Client: My target is the Ras-binding domain of human PI3K catalytic subunit alpha. Where does my nanobody sit on it?

Consultant: On a largely helical surface bordered by strands and loops. All structures and binding outcomes here are computed, not measured.

Client: The target sequence is: KGQIIVVIWVIVSPNNDKQKYTLKINHDCVPEQVIAEAIRKKTRSMLLSSEQLKLCVLEYQGKYILKVCGCDEYFLEKYPLSQYKYIRSCIMLGRMPNLMLMA

The starting nanobody is: DVQLVESGGGLVQAGGSLRLSCAASGFTLESNLWYWGRQAPGKGREWVSGINSNSGYTAYASSVKGRFTISRDNAKNTLYLQMNNLKPEDTALYYCARMEMSGDIPARLYWGQGTQVTVSS

Predicted complex (target, then binder):
């Protein structure tokens, strides 16, 4: 139904370890919406109220960009994910896109 | 190293006002998301208000909207909560919190010790 599973990688301190989060999203989402879902997923364990979470998303949503893991492709525009070549390729091949959340 | 110290609590009559302060040391207010919370005796912690890093957005719990105002003074590295038209149900321990980061990503909330507000009828 236009849903895809995207893997979001985050680098955490102090050792620059990587953590991953799996998101099920509509392939017509724009990168900003994907980032918002990643923030919601990351902060889930903090048990924030809906109002706290809204403020958190507003604070951090604009501070990140998405990058394709392993290459220099960045999702800087506000296009639906399905318009990016990497995403189309992953869908065609039945693979989960892997993106890095970059500050 | 990192310290959050709330002050300004006390006993006040219903309808009165108090201004709470949260003094921060070891970091600056500008780069973080900040909350005020409260906990009444025998009850769970309740979120009260929040302010983002550039003060462009503030938010309030419905129970305090219109009566409480969150603000900050970056020169004094101090967060404030102006509480007007206080009601007995506002009686609680009030504490501030900042969002702690791990690298560039939110990790957890760091809370202060709290300041007691008691509103008599």
């Amino acid at each position: 139904k236009g849903q895809i599973i995207v893997v979001i990688w985050v680098i955490v301190s102090p050792n620059n370890d990587k953590q991953k989060y799996t998101l099920k999203i509509n392939h017509d989402c724009v990168p900003e919406q994907v980032i918002a879902e990643a923030i919601r997923k990351k902060t889930r364990s903090m048990l924030l109220s809906s109002e706290q979470l809204k403020l958190c998303v507003l604070e951090y949503q604009g501070k990140y960009i998405l990058k394709v893991c392993g290459c220099d492709e960045y999702f800087l525009e506000k296009y639906p994910l399905s318009q990016y070549k990497y995403i189309r390729s992953c869908i065609m091949l039945g693979r989960m896109p892997n993106l890095m959340l970059m500050a | 190293d990192v310290q959050l110290v709330e002050s300004g609590g006390g006993l006040v009559q219903a309808g009165g006002s108090l201004r709470l302060s949260c003094a921060a040391s070891g970091f600056t207010l500008e780069s973080n998301l900040w909350y005020w919370g409260r906990q009444a005796p025998g009850k769970g912690r309740e979120w009260v208000s929040g302010i983002n890093s550039n003060s462009g957005y503030t938010a309030y719990a419905s129970s305090v909207k219109g009566r409480f105002t969150i603000s900050r003074d970056n020169a004094k590295n101090t967060l404030y909560l102006q509480m007007n038209n206080l009601k007995p149900e506002d009686t609680a321990l009030y504490y501030c919190a900042r969002m702690e980061m791990s690298g560039d990503i939110p990790a957890r909330l760091y809370w202060g010790q709290g300041t007691q507000v008691t509103v008599s009828s």

Consultant: Numbering runs sequentially along each chain, without an antibody scheme. Swaps are always in the binder, and the residues they touch are the target's. Each variant builds on the best design so far, the incumbent.

Client: How do asparagine 52 to serine, proline 106 to isoleucine and alanine 107 to leucine affect recognition? Pro106 rests on target Thr43 and Tyr60, its backbone hydrogen-bonding to Lys42; the others only graze the surface.

Consultant: Predicted recognition is essentially unchanged, so the incumbent stays. In a shifted pose, Ile106 loses steady contact while Leu107 meets target Thr43 and Met46, perhaps compensating.

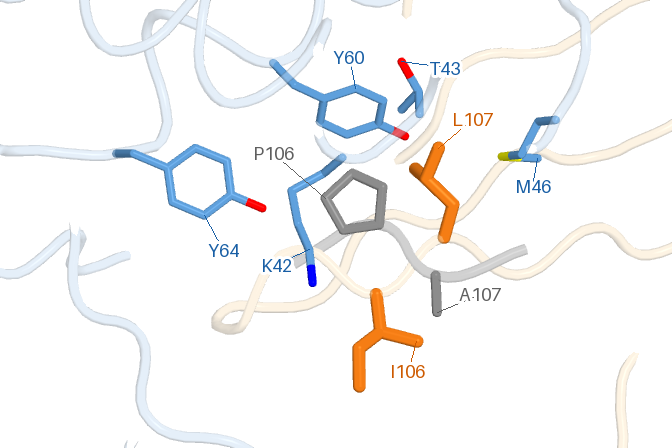
Proline 106 to isoleucine and alanine 107 to leucine, old side chains gray and new orange, with target Lys42, Thr43, Met46 and Tyr60 in blue. In every panel, a dashed line is a polar contact in that particular model; a bond that most other predictions lack is treated as absent in the text.

Client: Sort serine 102 to proline, isoleucine 105 to leucine and proline 106 to aspartate: stronger, weaker or no change? Ser102 hydrogen-bonds to target Ser13's backbone, Ile105 touches Val10 and Lys42, and Pro106 covers Thr43 and Tyr60.

Consultant: No change is predicted. The binder shifts, with Pro102 and Leu105 both reaching target Tyr64, which may offset the packing lost with Pro106.

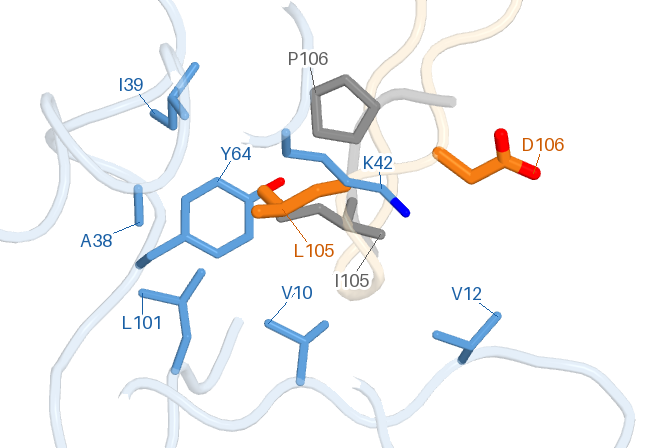
Isoleucine 105 to leucine and proline 106 to aspartate, with target Lys42, Tyr64 and Leu101.

Client: Do isoleucine 105 to leucine, alanine 107 to phenylalanine and arginine 108 to lysine disrupt association? Ile105 touches target Val10 and Lys42; the others brush Met46.

Consultant: No, modelled association is about the same. The pose moves, and Phe107 settles on target Leu48 and Gln52 while Leu105 nearly disengages, apparently an even trade.

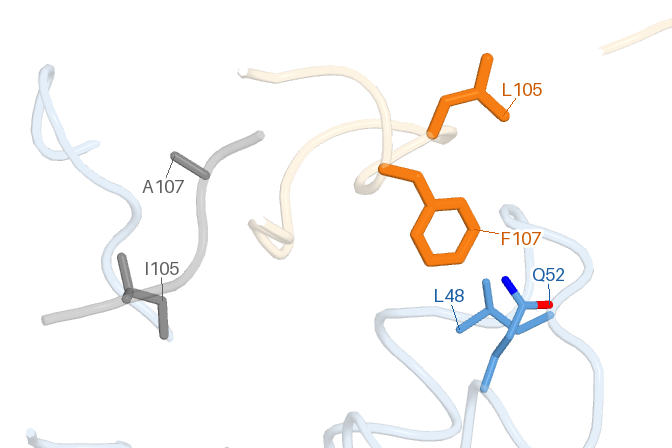
Isoleucine 105 to leucine and alanine 107 to phenylalanine, with target Leu48 and Gln52.

Client: Is the binder stronger or weaker with serine 53 to tyrosine, glycine 103 to glutamine and proline 106 to tyrosine? The originals hydrogen-bond to target Glu59, Ser13 and Lys42, respectively.

Consultant: Far weaker, by prediction. No reliable pose emerges, so crowding by three larger side chains is only a guess.

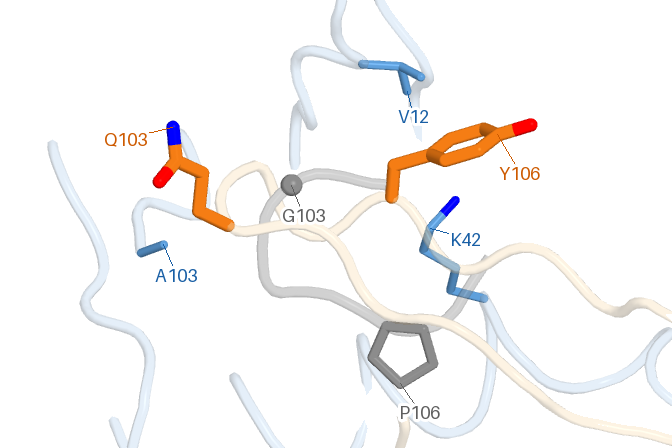
Proline 106 to tyrosine and glycine 103 to glutamine, with target Val12, Lys42 and Ala103.

Client: What happens to recognition with tyrosine 35 to glutamine, tyrosine 57 to tryptophan and glycine 103 to leucine? Both tyrosines touch target Leu55, Tyr35 hydrogen-bonds to Gln52's backbone, and Gly103 bonds to Ser13.

Consultant: Predicted recognition suffers. The binder's placement is too uncertain for contacts to explain why.

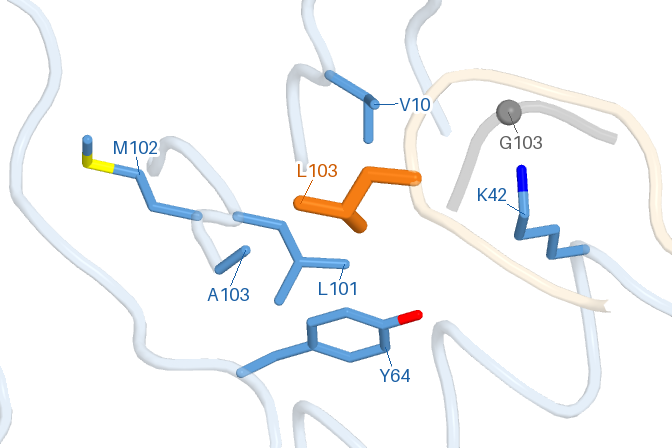
Glycine 103 to leucine, with target Val10, Lys42, Tyr64 and Leu101.

Client: How would you classify tyrosine 35 to threonine, serine 102 to methionine and alanine 107 to methionine? The first two hydrogen-bond to target Gln52 and Ser13; Ala107 skims Lys42 and Met46.

Consultant: As a weaker predicted binder, again without a trustworthy pose. Losing Tyr35's ring may matter, but nothing isolates that swap.

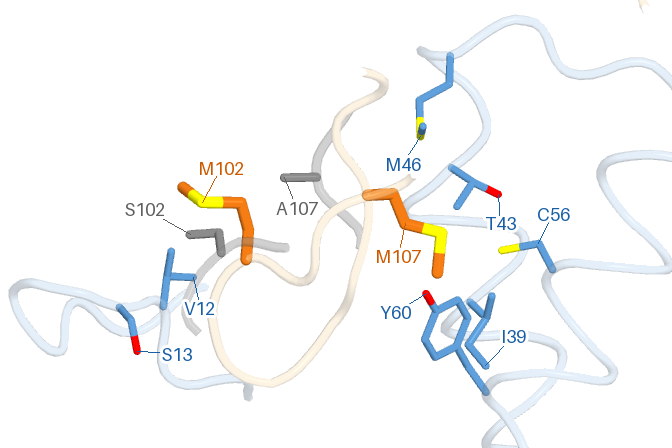
Alanine 107 and serine 102 to methionine, with target Ser13, Thr43 and Met46.

Client: Is association disrupted by asparagine 52 to threonine, aspartate 104 to proline and proline 106 to aspartate? Asn52 grazes target Leu55 and Glu59, Asp104 touches Ala103 and bonds through its backbone to Tyr64, and Pro106 covers Thr43 and Tyr60.

Consultant: No, computed association holds level. Pro104 keeps that bond and nestles against target Val10, Tyr64 and Leu101. Asp106 makes little contact and the bonds to target Ser13 vanish, so gains and losses may cancel.

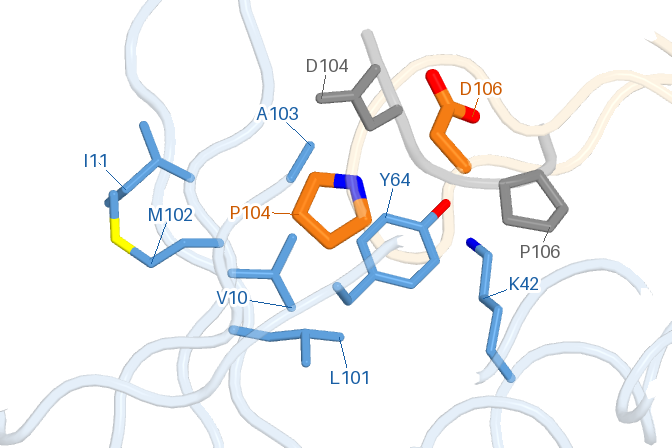
Aspartate 104 to proline and proline 106 to aspartate, with target Val10, Lys42, Tyr64 and Leu101.

Client: Stronger or weaker with tyrosine 35 to phenylalanine, tyrosine 57 to valine, aspartate 104 to leucine and proline 106 to methionine? Their current target partners include Gln52, Leu58, Tyr64 and Tyr60, respectively.

Consultant: Weaker, as modelled. The pose shifts and Leu104 finds target Ala38, Ile39 and Leu101, but Met106 hardly engages and Phe35 lacks the hydroxyl to bond with target Gln52. Those losses plausibly outweigh the new packing.

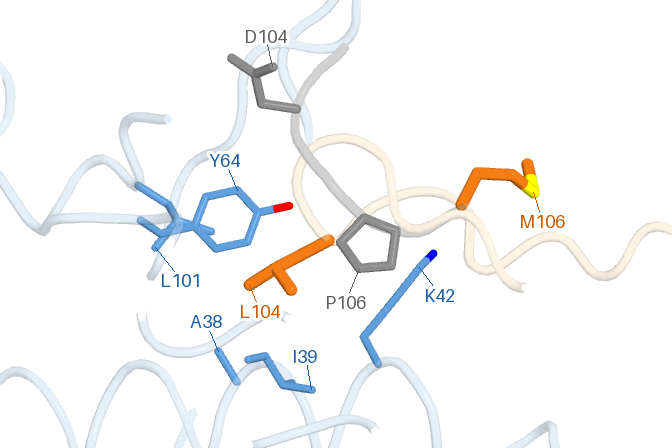
Aspartate 104 to leucine and proline 106 to methionine, with target Ala38, Ile39, Lys42 and Leu101.

Client: How does recognition respond to asparagine 32 to arginine, leucine 33 to isoleucine, tyrosine 35 to phenylalanine and serine 102 to asparagine? Asn32 brushes target Glu59, Leu33 covers Leu55, Cys56 and Glu59, and the others bond to Gln52 and Ser13.

Consultant: It is predicted to suffer, with no dependable pose. Every variant replacing Tyr35 fares worse, which suggests it matters, though other swaps always accompany it.

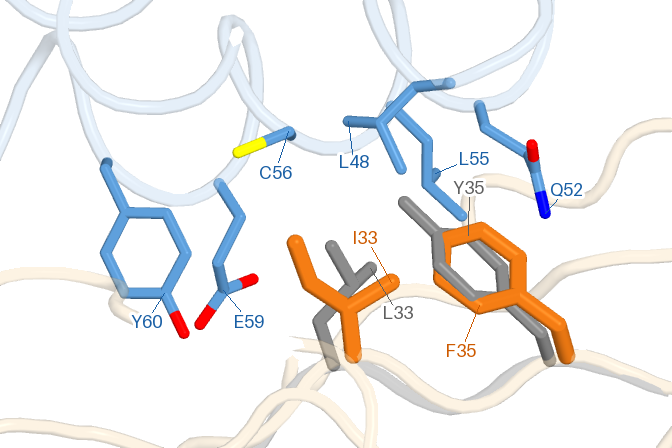
Leucine 33 to isoleucine and tyrosine 35 to phenylalanine, with target Gln52, Leu55, Cys56 and Glu59.

Client: Which bin fits asparagine 52 to threonine, aspartate 104 to proline and isoleucine 105 to leucine? Asn52 grazes target Glu59, Asp104 meets Tyr64 and Ala103, and Ile105 touches Val10 and Lys42.

Consultant: Stronger predicted binder, and the new incumbent. Thr52 leans on target Glu59, Pro104 on Val10 and Tyr64, and Leu105 on Tyr21, Lys42 and Leu101, although the Ser13 bonds go. Proline may stiffen CDR3 and suit this nonpolar patch better than aspartate. Thr52 and Pro104 only break even alongside Asp106, so keeping Pro106, adding Leu105 or both probably contribute.

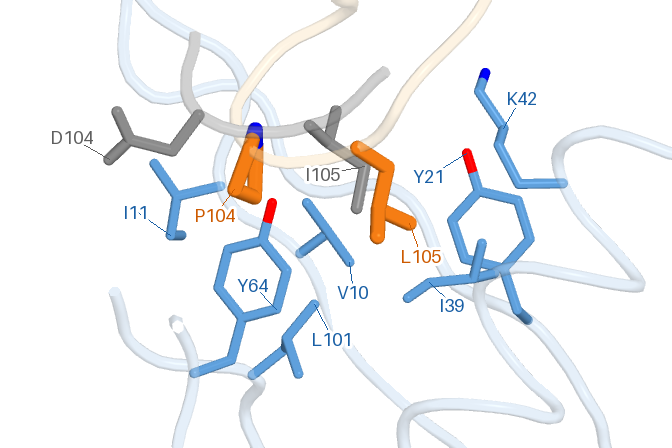
Isoleucine 105 to leucine and aspartate 104 to proline, with target Val10, Tyr21, Tyr64 and Leu101.

Client: Do asparagine 54 to arginine, tyrosine 57 to threonine and methionine 101 to glutamate disrupt that incumbent's association? Asn54 has no stable partner, Tyr57 touches target Leu58, and Met101 touches Tyr60.

Consultant: No, predicted association is promoted, and all three carry forward. Glu101 still lies against target Tyr60 and adds a hydrogen bond to it, a plausible source of the gain. Thr57 keeps the Leu58 contact, while Arg54 just brushes target Lys63.

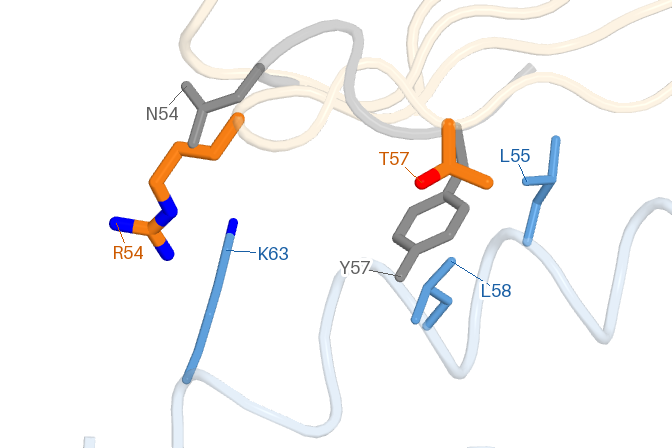
Tyrosine 57 to threonine and asparagine 54 to arginine, with target Leu55, Leu58 and Lys63.

Client: Is a variant with serine 102 to glycine, alanine 107 to phenylalanine and leucine 109 to isoleucine stronger or weaker? All three now make only glancing contacts, around target Lys42 and Met46.

Consultant: Probably weaker, the prediction says, so the incumbent stays. The new residues remain marginal, and Glu101 gains a salt bridge to target Lys63, so the contacts don't explain a decline.

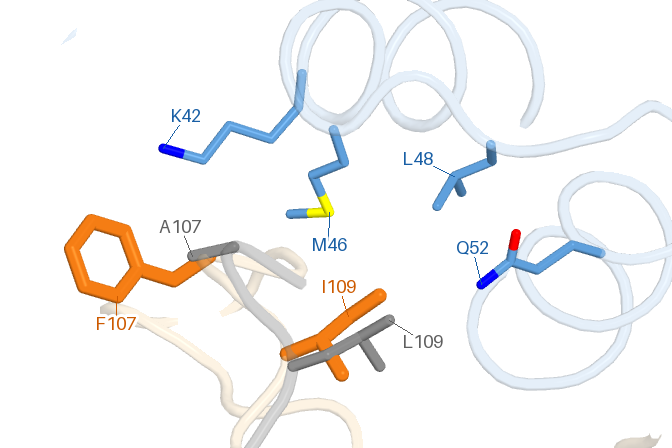
Leucine 109 to isoleucine and alanine 107 to phenylalanine, with target Lys42, Met46, Leu48 and Gln52.

Client: What do glycine 103 to alanine, proline 104 to aspartate and leucine 105 to glutamate do to recognition? Gly103 skims target Val12 and Ser13; the others together cover Val10, Tyr21, Lys42, Tyr64 and Leu101.

Consultant: Modelled recognition suffers. Ala103, Asp104 and Glu105 hydrogen-bond to target Tyr64, Ser13 and Lys42, respectively, but two carboxylates, costly to strip of water, seem poor substitutes for nonpolar packing.

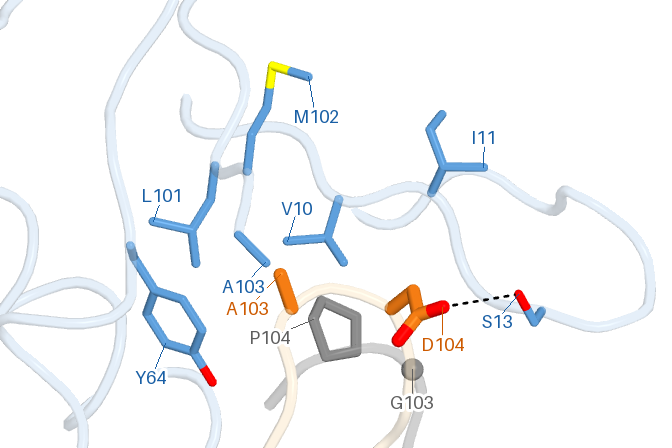
Proline 104 to aspartate and glycine 103 to alanine, with target Val10, Ser13 and Tyr64.

Client: Where would you sort leucine 29 to phenylalanine, glutamate 30 to serine, serine 102 to glycine and leucine 109 to isoleucine? The first two lack lasting contacts; Ser102 grazes target Lys42, and Leu109 grazes Met46 and Gln52.

Consultant: As a slightly stronger predicted binder, which becomes the incumbent. Ile109 now sits against target Met46, Gly102 stays peripheral, and Phe29 and Ser30 remain unengaged. Gly102 and Ile109 also appear in the probably weaker variant, so the difference may lie in keeping Ala107 or in indirect CDR1 effects.

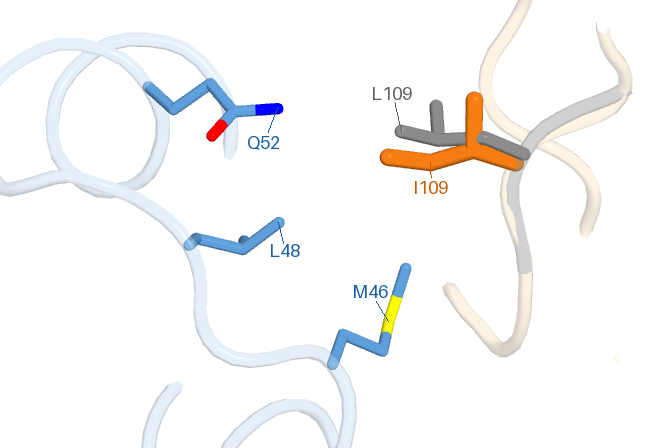
Leucine 109 to isoleucine, with target Met46, Leu48 and Gln52.

Client: Which design is best overall?

Consultant: That incumbent, predicted to bind far better than the start, with moderate confidence in its interface. It carries Phe29, Ser30, Thr52, Arg54, Thr57, Glu101, Gly102, Pro104, Leu105 and Ile109.

Its sequence is: DVQLVESGGGLVQAGGSLRLSCAASGFTFSSNLWYWGRQAPGKGREWVSGITSRSGTTAYASSVKGRFTISRDNAKNTLYLQMNNLKPEDTALYYCARMEEGGPLPARIYWGQGTQVTVSS

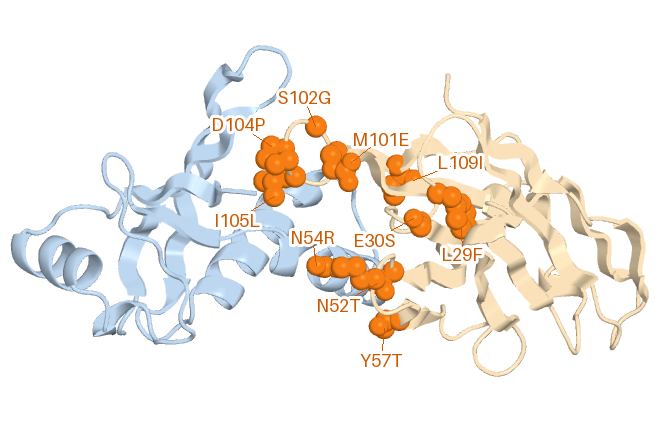
The final complex, target pale blue and binder pale orange, with side chains that differ from the start as orange spheres.

Client: So what does this target want from a binder?

Consultant: The predictions favor a nonpolar CDR3 stretch: Pro104 and Leu105 against target Val10, Tyr64 and Leu101, and Met99, Pro106 and Ile109 across target Thr43, Met46, Cys56 and Tyr60. Beside it, binder Glu101 offers target Tyr60 a hydrogen-bond partner.

Along the helical face, they favor keeping the binder's hydrophobic Leu33 and Trp47, with Tyr35 bonding to target Gln52 and small, polar Ser53 to target Glu59. The bonds to target Ser13 look dispensable.

They discourage replacing Tyr35, placing acids at both binder positions 104 and 105, or enlarging 53, 103 and 106 together. Since the swaps come in groups, each single-position preference remains an inference.